# Mutations at the interface of a minibinder and a GreA/GreB family elongation factor

One helical leucine stood out on the target, a GreA/GreB family elongation factor, because it met the starting binder with both its backbone and its side chain. Beside it lay hydrophobic strand residues, bordered by loops carrying serine, threonine and aspartate. The 83-residue minibinder covered this surface mainly with its second helix, the following loop and its fifth helix. All structures and binding effects described here were predicted by computation, and none was measured in a laboratory.

Target sequence: MTMIVPSLSPSAHAALAARLEDLQAQRTQTAIESIPPGGSGDAADHAGNVEALIRLGELDARIAALQVQLQAPITEAPAAQVAEIGSLVTLRFSDDDEDQQFLIGLVEQAAPGVEVITPTSPLGAVLLGAQPGDELTYRVASGASMTVTLLEIAG

Starting binder: SRRRRRRRLRNGLFSSREMRRIMKRLEAFFPVDEDGAEFLLDLLEAPNEEEEERIFEAAVREHPEKRAEFRAMFESFLRIVAQ

Folding the sequences together gives this model.
């Protein structure tokens, strides 16, 4: 029985760290916007300041969640680019026109903005070892066969 | 294409087809046991975000050892219904 531990591939870690830097830049700008420009009593100015404060709180929550996820150990990447536990993958589902990004990992790694596919799930099992460009078929509990395309492994 | 909401109809309920679609998607991401399935079905019947949060907290209170699983399912549910 293989023990699964929280981990990030080097490319997944780098991608999440870049996302954190972007959120921190957004927080800096939002903090500037929350500073009243001279104590105006204009209702539009007050509504804008309150909106900035709300966004700041939301950014702080997302930043804190990413900081926790980035504490995960970094695993060594394989020589070939294949999806593995700790990979950040971009998928396109046949019934969806938007690409979606997921971490292949433990449920404990899920957070706002970090969605997880577990390696023991129907989709996770077919993702392990897959390469960008692969079209993957998996079966859900109802017996239906579903398809997804692996578009990218982060990095 | 513009972002589409696949959440509840205007009366606060998912259609049977949409409920099946959402469940199939979530079953792809996680090994869903009986407690997880019950949790997800309760979420599908919730009329608003406040009830979704209450259902999450109640599920965790009943099964504290499954908090991480319920959290992961909840986050994926929220993204799917926001599409």
């Amino acid at each position: 029985m293989t023990m699964i531990v929280p981990s990030l591939s080097p490319s997944a870690h780098a991608a999440l760290a870049a996302r954190l830097e972007d959120l921190q830049a957004q927080r800096t700008q939002t903090a500037i916007e929350s500073i009243p420009p001279g104590g105006s009593g204009d209702a539009a100015d007050h509504a804008g300041n309150v909106e900035a404060l709300i966004r700041l709180g939301e950014l702080d929550a997302r930043i804190a969640a990413l900081q926790v996820q980035l504490q995960a150990p970094i695993t060594e990447a394989p020589a070939a680019q294949v999806a593995e536990i700790g990979s950040l993958v971009t998928l396109r589902f046949s019934d969806d026109d938007e690409d979606q990004q997921f971490l292949i990992g433990l449920v404990e790694q899920a957070a706002p903005g970090v969605e997880v596919i577990t390696p023991t799930s129907p989709l996770g099992a077919v993702l392990l070892g897959a390469q960008p460009g692969d079209e993957l078929t998996y079966r859900v509990a109802s017996g239906a066969s579903m398809t997804v395309t692996l578009l990218e492994i982060a990095g | 294409s513009r972002r589409r909401r696949r959440r509840r109809l205007r009366n606060g309920l998912f259609s049977s087809r949409e409920m099946r679609r959402i469940m199939k998607r979530l079953e792809a991401f996680f090994p869903v046991d009986e407690d997880g399935a019950e949790f997800l079905l309760d979420l599908l019947e919730a009329p608003n975000e406040e009830e979704e949060e209450r259902i999450f907290e109640a599920a965790v209170r009943e099964h504290p050892e499954k908090r991480a699983e319920f959290r992961a399912m909840f986050e994926s549910f929220l993204r799917i219904v926001a599409q």

Each mutant was made from, and compared with, the current lead, initially the starting binder. Mutated residues always belonged to the binder.

## Tryptophan in place of Ala28 and Glu75

The first mutant carried tryptophan in place of both Ala28 and Glu75. Ala28, in the second helix, rested against target Leu123 and Tyr138 while its backbone hydrogen-bonded to Ser121 and Leu123. Glu75, in the fifth helix, touched target Ala111 and Pro112. The pair was predicted to be a large setback and was dropped. No reliable complex emerged, and either bulky ring could have been responsible.

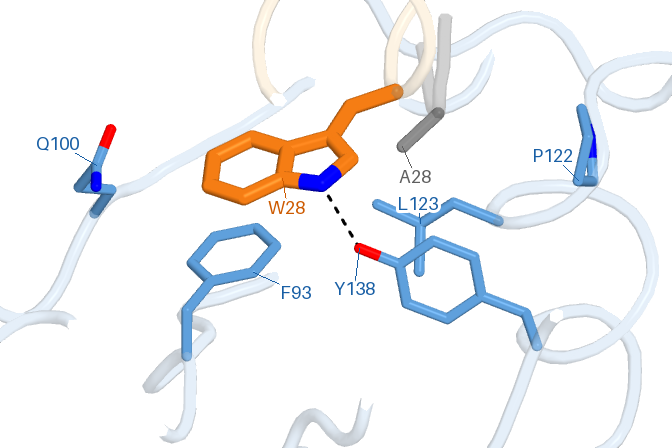
Tryptophan (orange) in place of Ala28 (gray), with target residues including Leu123 and Tyr138 in blue. Only one of the repeated predictions is pictured each time, with dashes for its possible hydrogen bonds; the description keeps to bonds found in a majority of the models.

## Valine in place of Ala72

Valine replaced Ala72, which lay against target Val107 from the fifth helix. The computed binding verdict was strongly unfavorable. The binder could not be placed with confidence, suggesting that this contact left no room for a branched side chain.

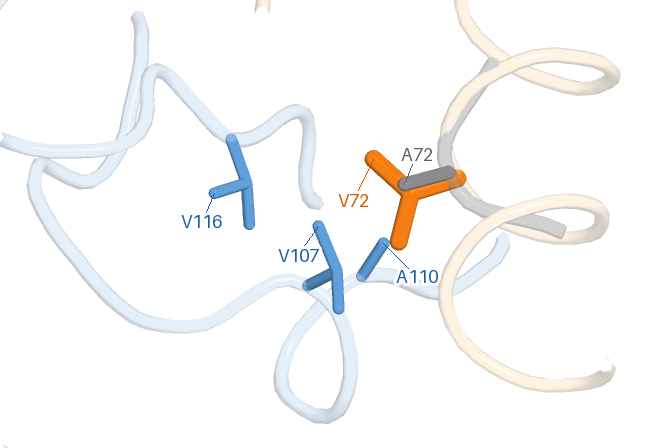
Valine in place of Ala72, overlaid on the earlier pose beside target Val107, Ala110 and Val116.

## Lysine in place of Arg6, leucine in place of Ala28

Lysine replaced Arg6, a first-helix residue without a steady partner, and leucine replaced Ala28 beside target Leu123 and Tyr138. With both in place, predicted engagement was far worse than for the current lead. The binding geometry was again uncertain. Crowding at position 28 seemed the likelier cause, although the mutations were not separated.

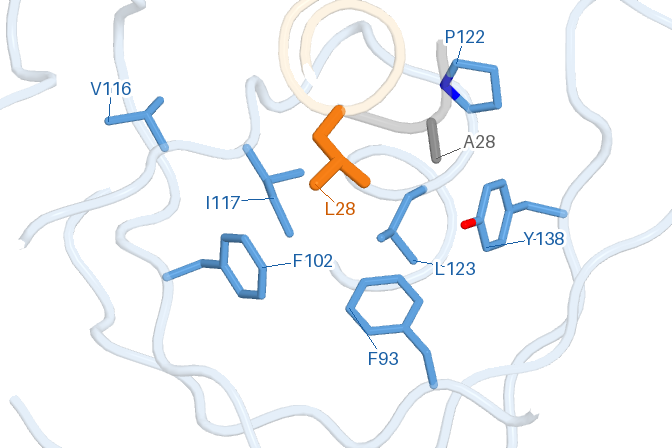
Leucine in place of Ala28, with target Ile117, Leu123 and Tyr138.

## Asparagine in place of Arg79, glycine in place of Gln83

Asparagine replaced fifth-helix Arg79, which formed a salt bridge with target Glu115 and a hydrogen bond with Gln100. Glycine replaced terminal Gln83, which hydrogen-bonded to target Asp96. Predicted complex formation was essentially unaffected, and the lead stood. Asn79 still touched Glu115, and Gly83 grazed target Glu98. New contacts, from binder Lys24 to target Met146 and binder Arg25 to Gln100, may have offset the lost bonds.

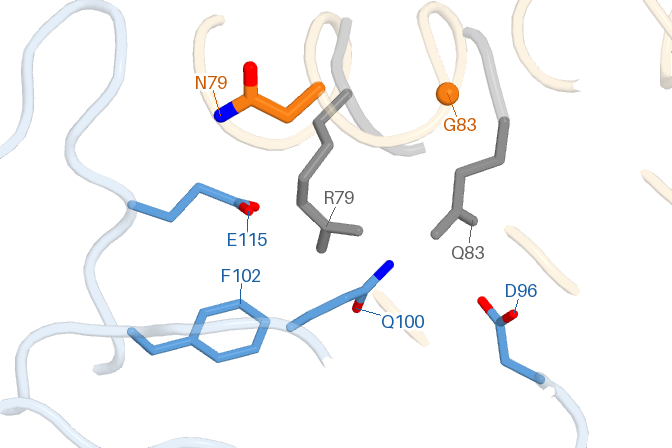
Asparagine and glycine in place of Arg79 and Gln83, with target Asp96, Gln100 and Glu115.

## Glutamine in place of Arg21, alanine in place of Lys24

In the second helix, glutamine replaced Arg21, which brushed target Asp95, and alanine replaced Lys24, which leaned on target Ala144. The combination was a predicted setback. Gln21 found no lasting partner, and Ala24 scarcely reached target Val140. Lost packing or reduced positive charge near the acidic loop could have explained the decline.

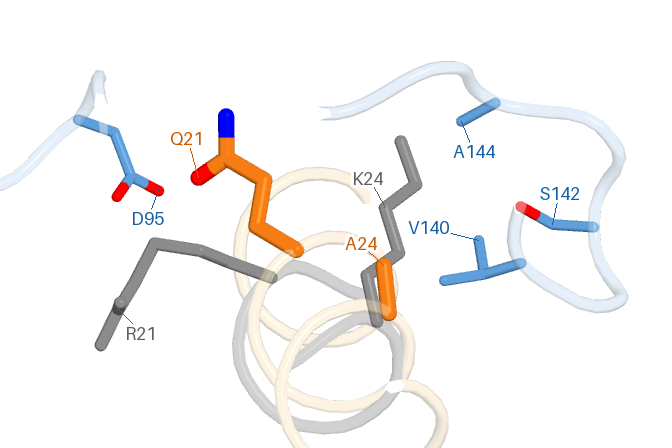
Glutamine and alanine in place of Arg21 and Lys24, with target Asp95, Val140 and Ala144.

## Tyrosine in place of His63

Tyrosine replaced His63, a loop residue with no sustained target contact. For this mutation, the modelled verdict was strongly unfavorable. No dependable pose was found, a result the interface contacts did not explain.

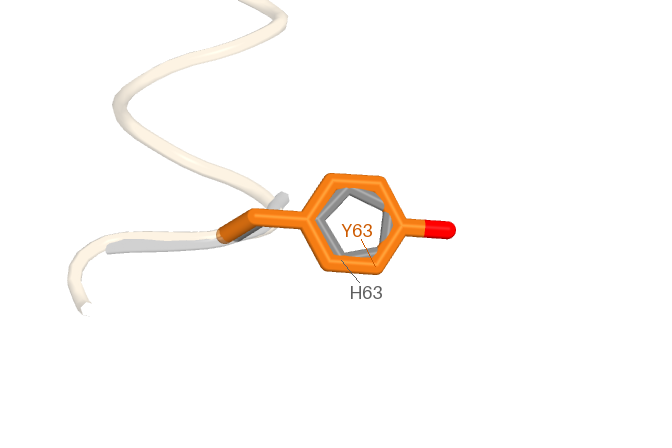
Tyrosine in place of His63, overlaid on the earlier pose, with no target residue near enough to draw.

## Glycine in place of Gln83

Glycine in place of Gln83, the partner of target Asp96, was next tried alone. The target was predicted to be engaged about as well as by the current lead, which was retained. Gly83 skimmed target Glu98, and binder Glu27 gained a hydrogen bond to target Ser142. The terminal bond appeared dispensable, perhaps because chain ends are mobile.

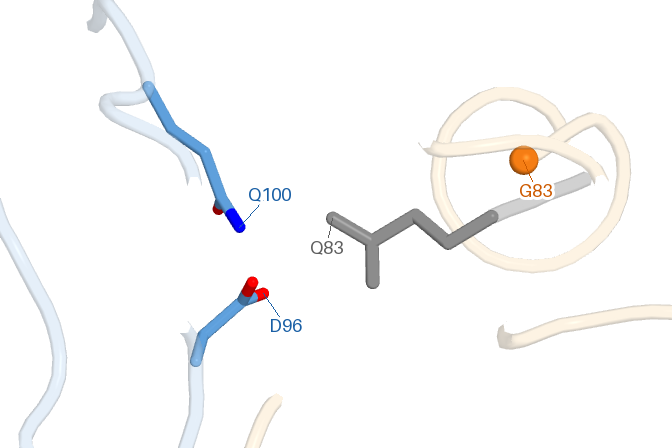
Glycine in place of Gln83, with target Asp96 and Gln100.

## Tryptophan in place of Phe30, alanine in place of Glu69

Tryptophan replaced loop residue Phe30, and alanine replaced fifth-helix Glu69. Both original residues touched target Val107. Together the mutations were predicted to disfavor complex formation strongly. Trp30 reached target Val116 and Thr118 as well as Val107, whereas Ala69 nearly lost contact. The larger ring may have strained the fit, or the shorter side chain may have removed support.

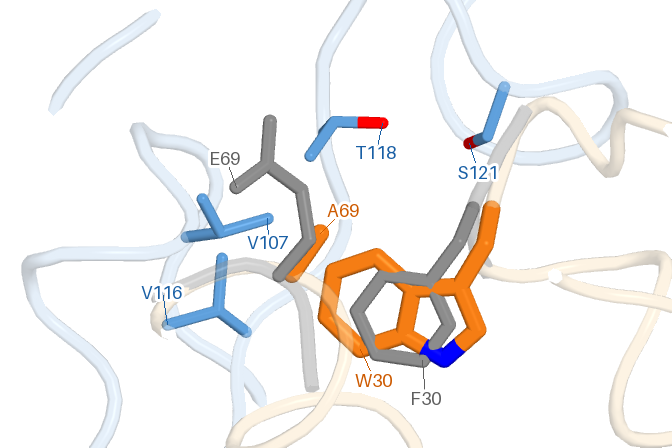
Tryptophan and alanine in place of Phe30 and Glu69, with target Val107, Val116 and Thr118.

## Asparagine in place of Arg79

This mutant carried only asparagine in place of Arg79, the partner of target Gln100 and Glu115. It was predicted to be a wash and was not adopted. Asn79 kept only the packing against Glu115, implying that the salt bridge contributed little, as is common where water competes for charged groups.

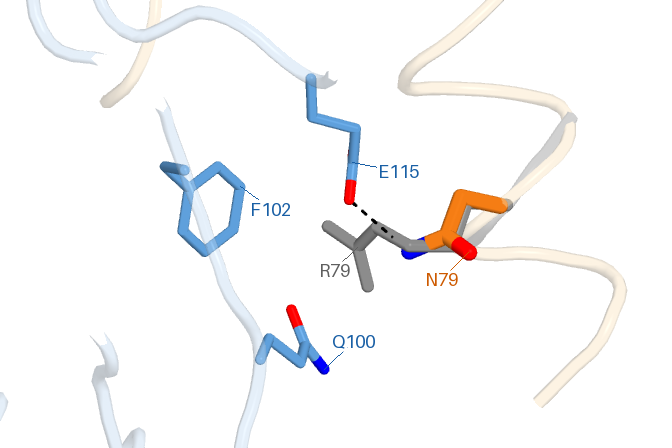
Asparagine in place of Arg79, with target Gln100, Phe102 and Glu115.

## Serine in place of Glu75

Serine replaced Glu75, which lay across target Ala111 and Pro112. The computed verdict was unfavorable. Although binder Ser75 and Ser76 both gained hydrogen bonds to target Glu115, these apparently did not repay the lost packing or serine's weaker preference for helices.

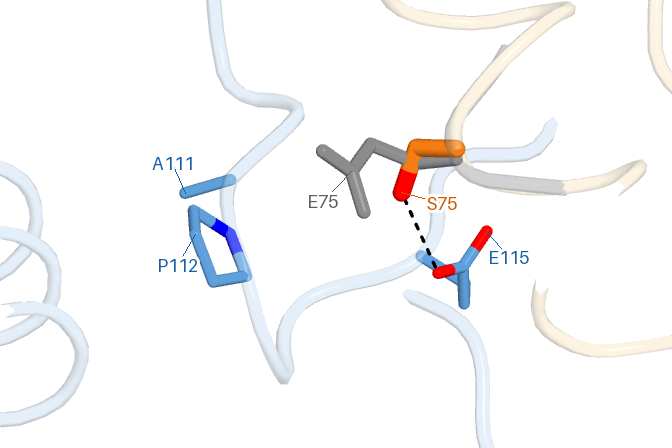
Serine in place of Glu75, with target Ala111, Pro112 and Glu115.

## Glycine in place of Ala28

Glycine in place of Ala28 removed the methyl group adjoining target Leu123 and Tyr138. With glycine present, predicted engagement was better, and this mutant became the current lead. The backbone bonds to target Ser121 and Leu123 survived, while binder Lys24 reached target Met146 and binder Glu27 bonded to target Ser142. The helix probably seated more comfortably without the methyl, consistent with the poor showing of the mutants bearing tryptophan or leucine here.

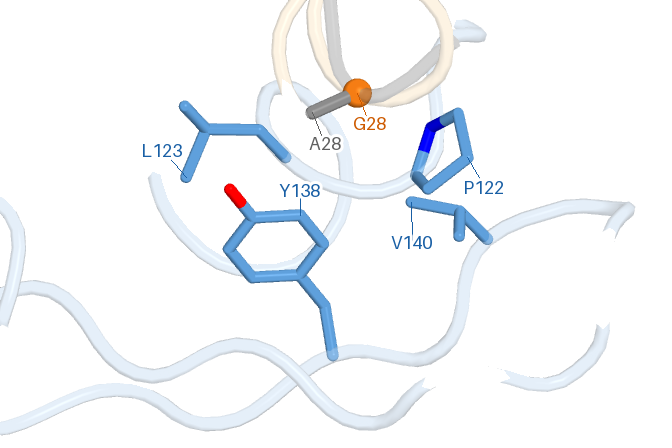
Glycine in place of Ala28, with target Pro122, Leu123, Tyr138 and Val140.

## Methionine in place of Phe29

Methionine replaced Phe29, which ended the second helix and nestled among target Phe93, Phe102, Ile117 and Leu123. The mutation left predicted complex formation about the same and was not kept. Met29 retained Phe102, Ile117 and the backbone bonds to target Thr118 and Ser121, while peripheral contacts were both gained and lost. A flexible hydrophobic chain seemed an adequate substitute for the ring.

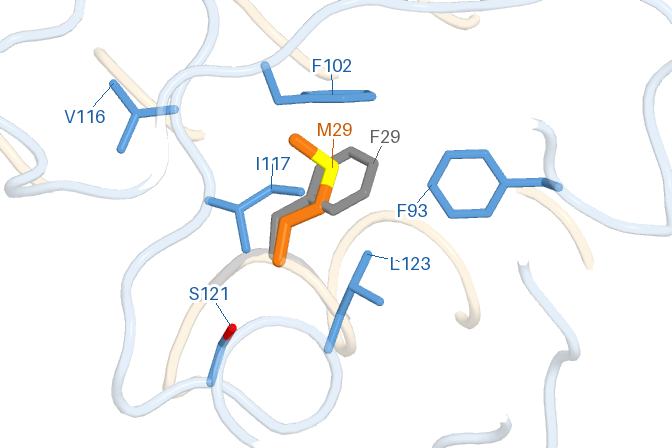
Methionine in place of Phe29, with target Phe93, Phe102, Ile117 and Leu123.

## Tyrosine in place of Phe30, glutamine in place of Arg71

Tyrosine replaced Phe30 beside target Val107, and glutamine replaced fifth-helix Arg71, which just reached target Ala110. The pair was a large predicted setback. Tyr30 kept Val107 and hydrogen-bonded to the backbone of target Val116, binder Ser76 bonded to target Glu115, and Gln71 had no stable partner. Burying a hydroxyl may have cost more than its bond returned, though the loss of arginine could also have mattered.

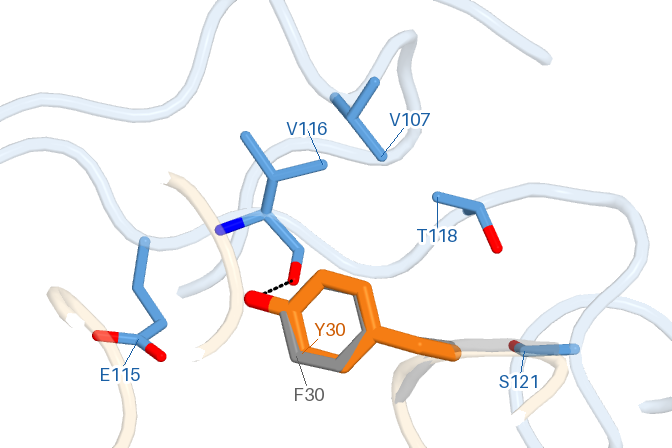
Tyrosine in place of Phe30, with target Val107, Val116 and Thr118.

## Alanine in place of Arg5

Alanine replaced Arg5, which made no regular target contact from the first helix. The predicted verdict was neutral, leaving the lead unchanged. Ala5 was equally unengaged, as expected of a peripheral position. Binder Arg4 picked up target Glu98, and binder Arg79 lost its packing against target Gln100.

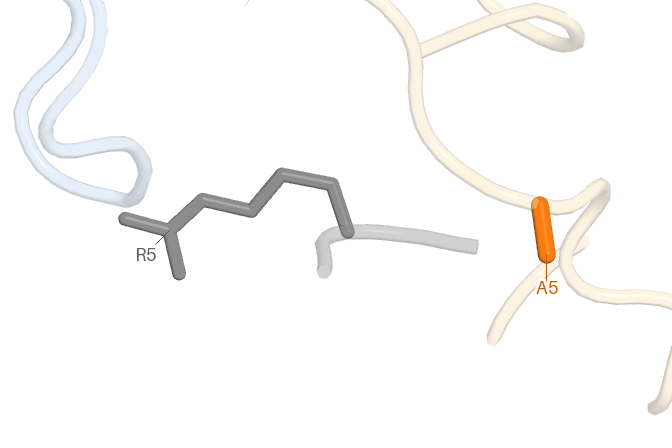
Alanine in place of Arg5, with the old binder overlaid on the new pose and no target residue within drawing range.

## Aspartate in place of Pro31, arginine in place of Lys66

Aspartate replaced Pro31, which touched target Ser121 in the current lead, and arginine replaced Lys66, which had no steady partner. With both loop mutations in place, modelled engagement was better, and the pair joined Gly28 in a new lead. Asp31 lay against target Thr120 and hydrogen-bonded to it, Arg66 remained unengaged, and binder Glu75 lost target Ala111. Pairing a carboxylate with the threonine hydroxyl was a plausible source of the gain, but neither mutation was tested alone.

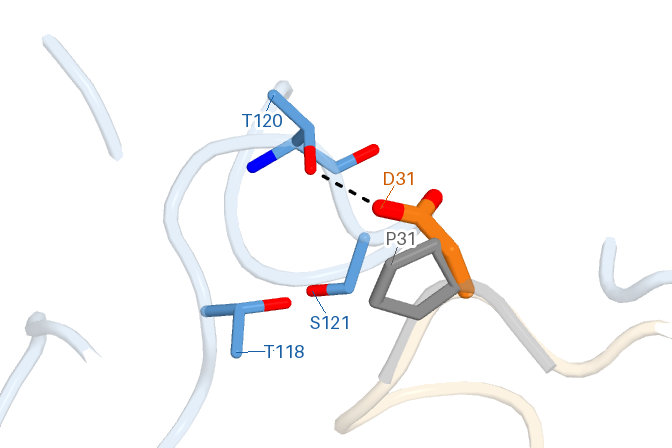
Aspartate in place of Pro31, with target Thr118, Thr120 and Ser121.

## Arginine in place of Phe29, proline in place of Asp31

Arginine replaced Phe29 in the target's hydrophobic cluster, and proline returned in place of Asp31, the partner of target Thr120. These mutations strongly disfavored predicted complex formation. Arg29 kept target Phe102 and formed a salt bridge with Glu115 and a bond to the Val116 backbone, but abandoned Phe93, Ile117 and Leu123. Pro31 touched target Thr118 instead of Thr120. Both the charge in a nonpolar site and the lost Thr120 bond may have contributed.

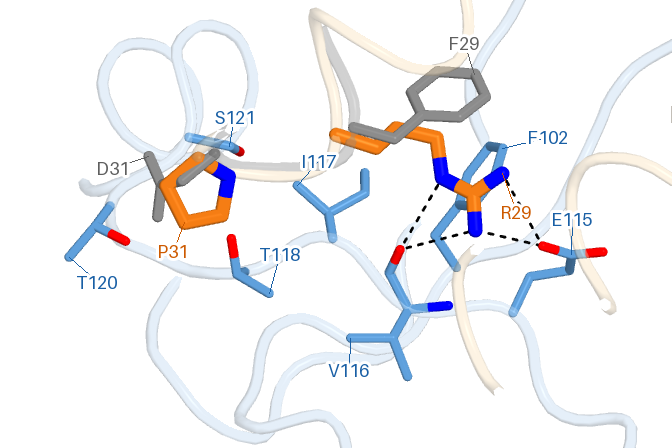
Arginine and proline in place of Phe29 and Asp31, with target Phe102, Glu115, Thr118 and Thr120.

## Arginine in place of Gly28

Arginine replaced Gly28, whose backbone bonded to target Ser121 and Leu123. This was predicted to be a large setback. The binder adopted a different pose in which Arg28 had no consistent partner, presumably because the original seat could not hold a long side chain.

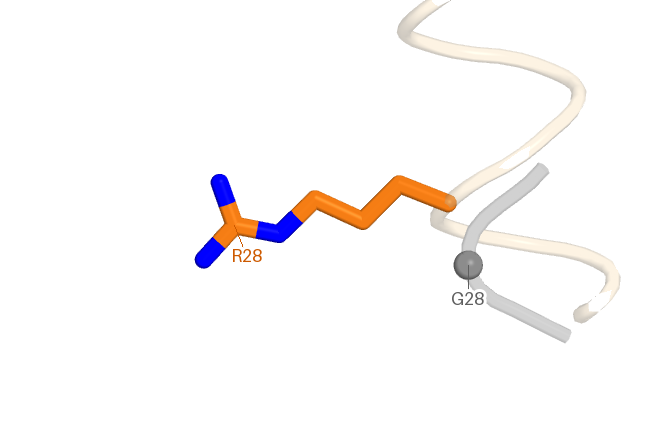
Arginine in place of Gly28, with the old binder overlaid on the new pose and no target residue close enough to show.

## Phenylalanine in place of Arg3, methionine in place of Phe29

Phenylalanine replaced the unengaged first-helix Arg3, and methionine replaced Phe29 in the hydrophobic cluster. The computed verdict was neutral, and neither was retained. Phe3 found no steady partner, while Met29 again held target Phe102 and Ile117 along with its backbone bonds, which apparently sufficed.

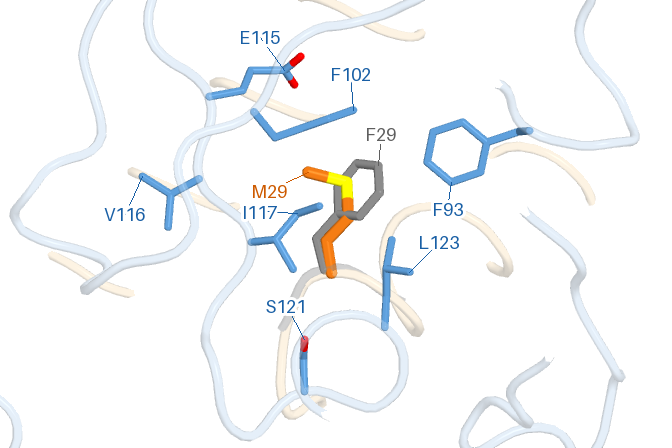
Methionine in place of Phe29, with target Phe102, Ile117 and their neighbors.

## The resulting design and the target's preferences

The best design carried glycine in place of Ala28, aspartate in place of Pro31 and arginine in place of Lys66. It was predicted to bind far better than the starting binder, with a confidently modelled interface.

Final binder: SRRRRRRRLRNGLFSSREMRRIMKRLEGFFDVDEDGAEFLLDLLEAPNEEEEERIFEAAVREHPERRAEFRAMFESFLRIVAQ

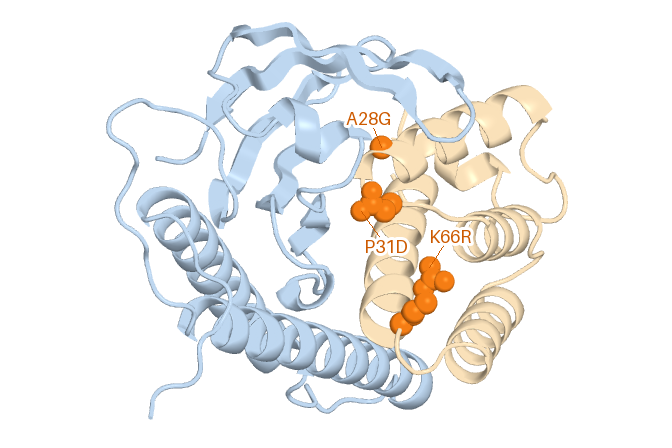
The final complex, with the target pale blue, the binder pale orange and the side chains that differ from the start as orange spheres.

The predictions favored an interface centered on binder positions 28 to 31, with backbone hydrogen bonds to target Thr118, Ser121 and Leu123. Position 28 did best as glycine, and every mutant with a large residue there fared far worse. Position 29 suited a hydrophobic side chain, phenylalanine or methionine, against target Phe102 and Ile117. Phenylalanine was favored at 30 and aspartate, facing target Thr120, at 31, although both conclusions rested on paired mutations.

Around this center, the predictions favored keeping binder Arg21 and Lys24, near target Asp95 and Ala144, while the unmutated Arg25 paired with target Asp95 and Asp96. On the fifth helix they favored a small Ala72 against target Val107 and glutamate over serine at 75, whereas Arg79 and the terminal Gln83 were replaceable. They argued against bulk at 28 or 72, tyrosine at 63 and, less directly, a charge at 29. Mutants that traded packing for new polar bonds at 29 or 75 were predicted to bind worse, so a close, uncrowded fit appeared to be this target's first requirement.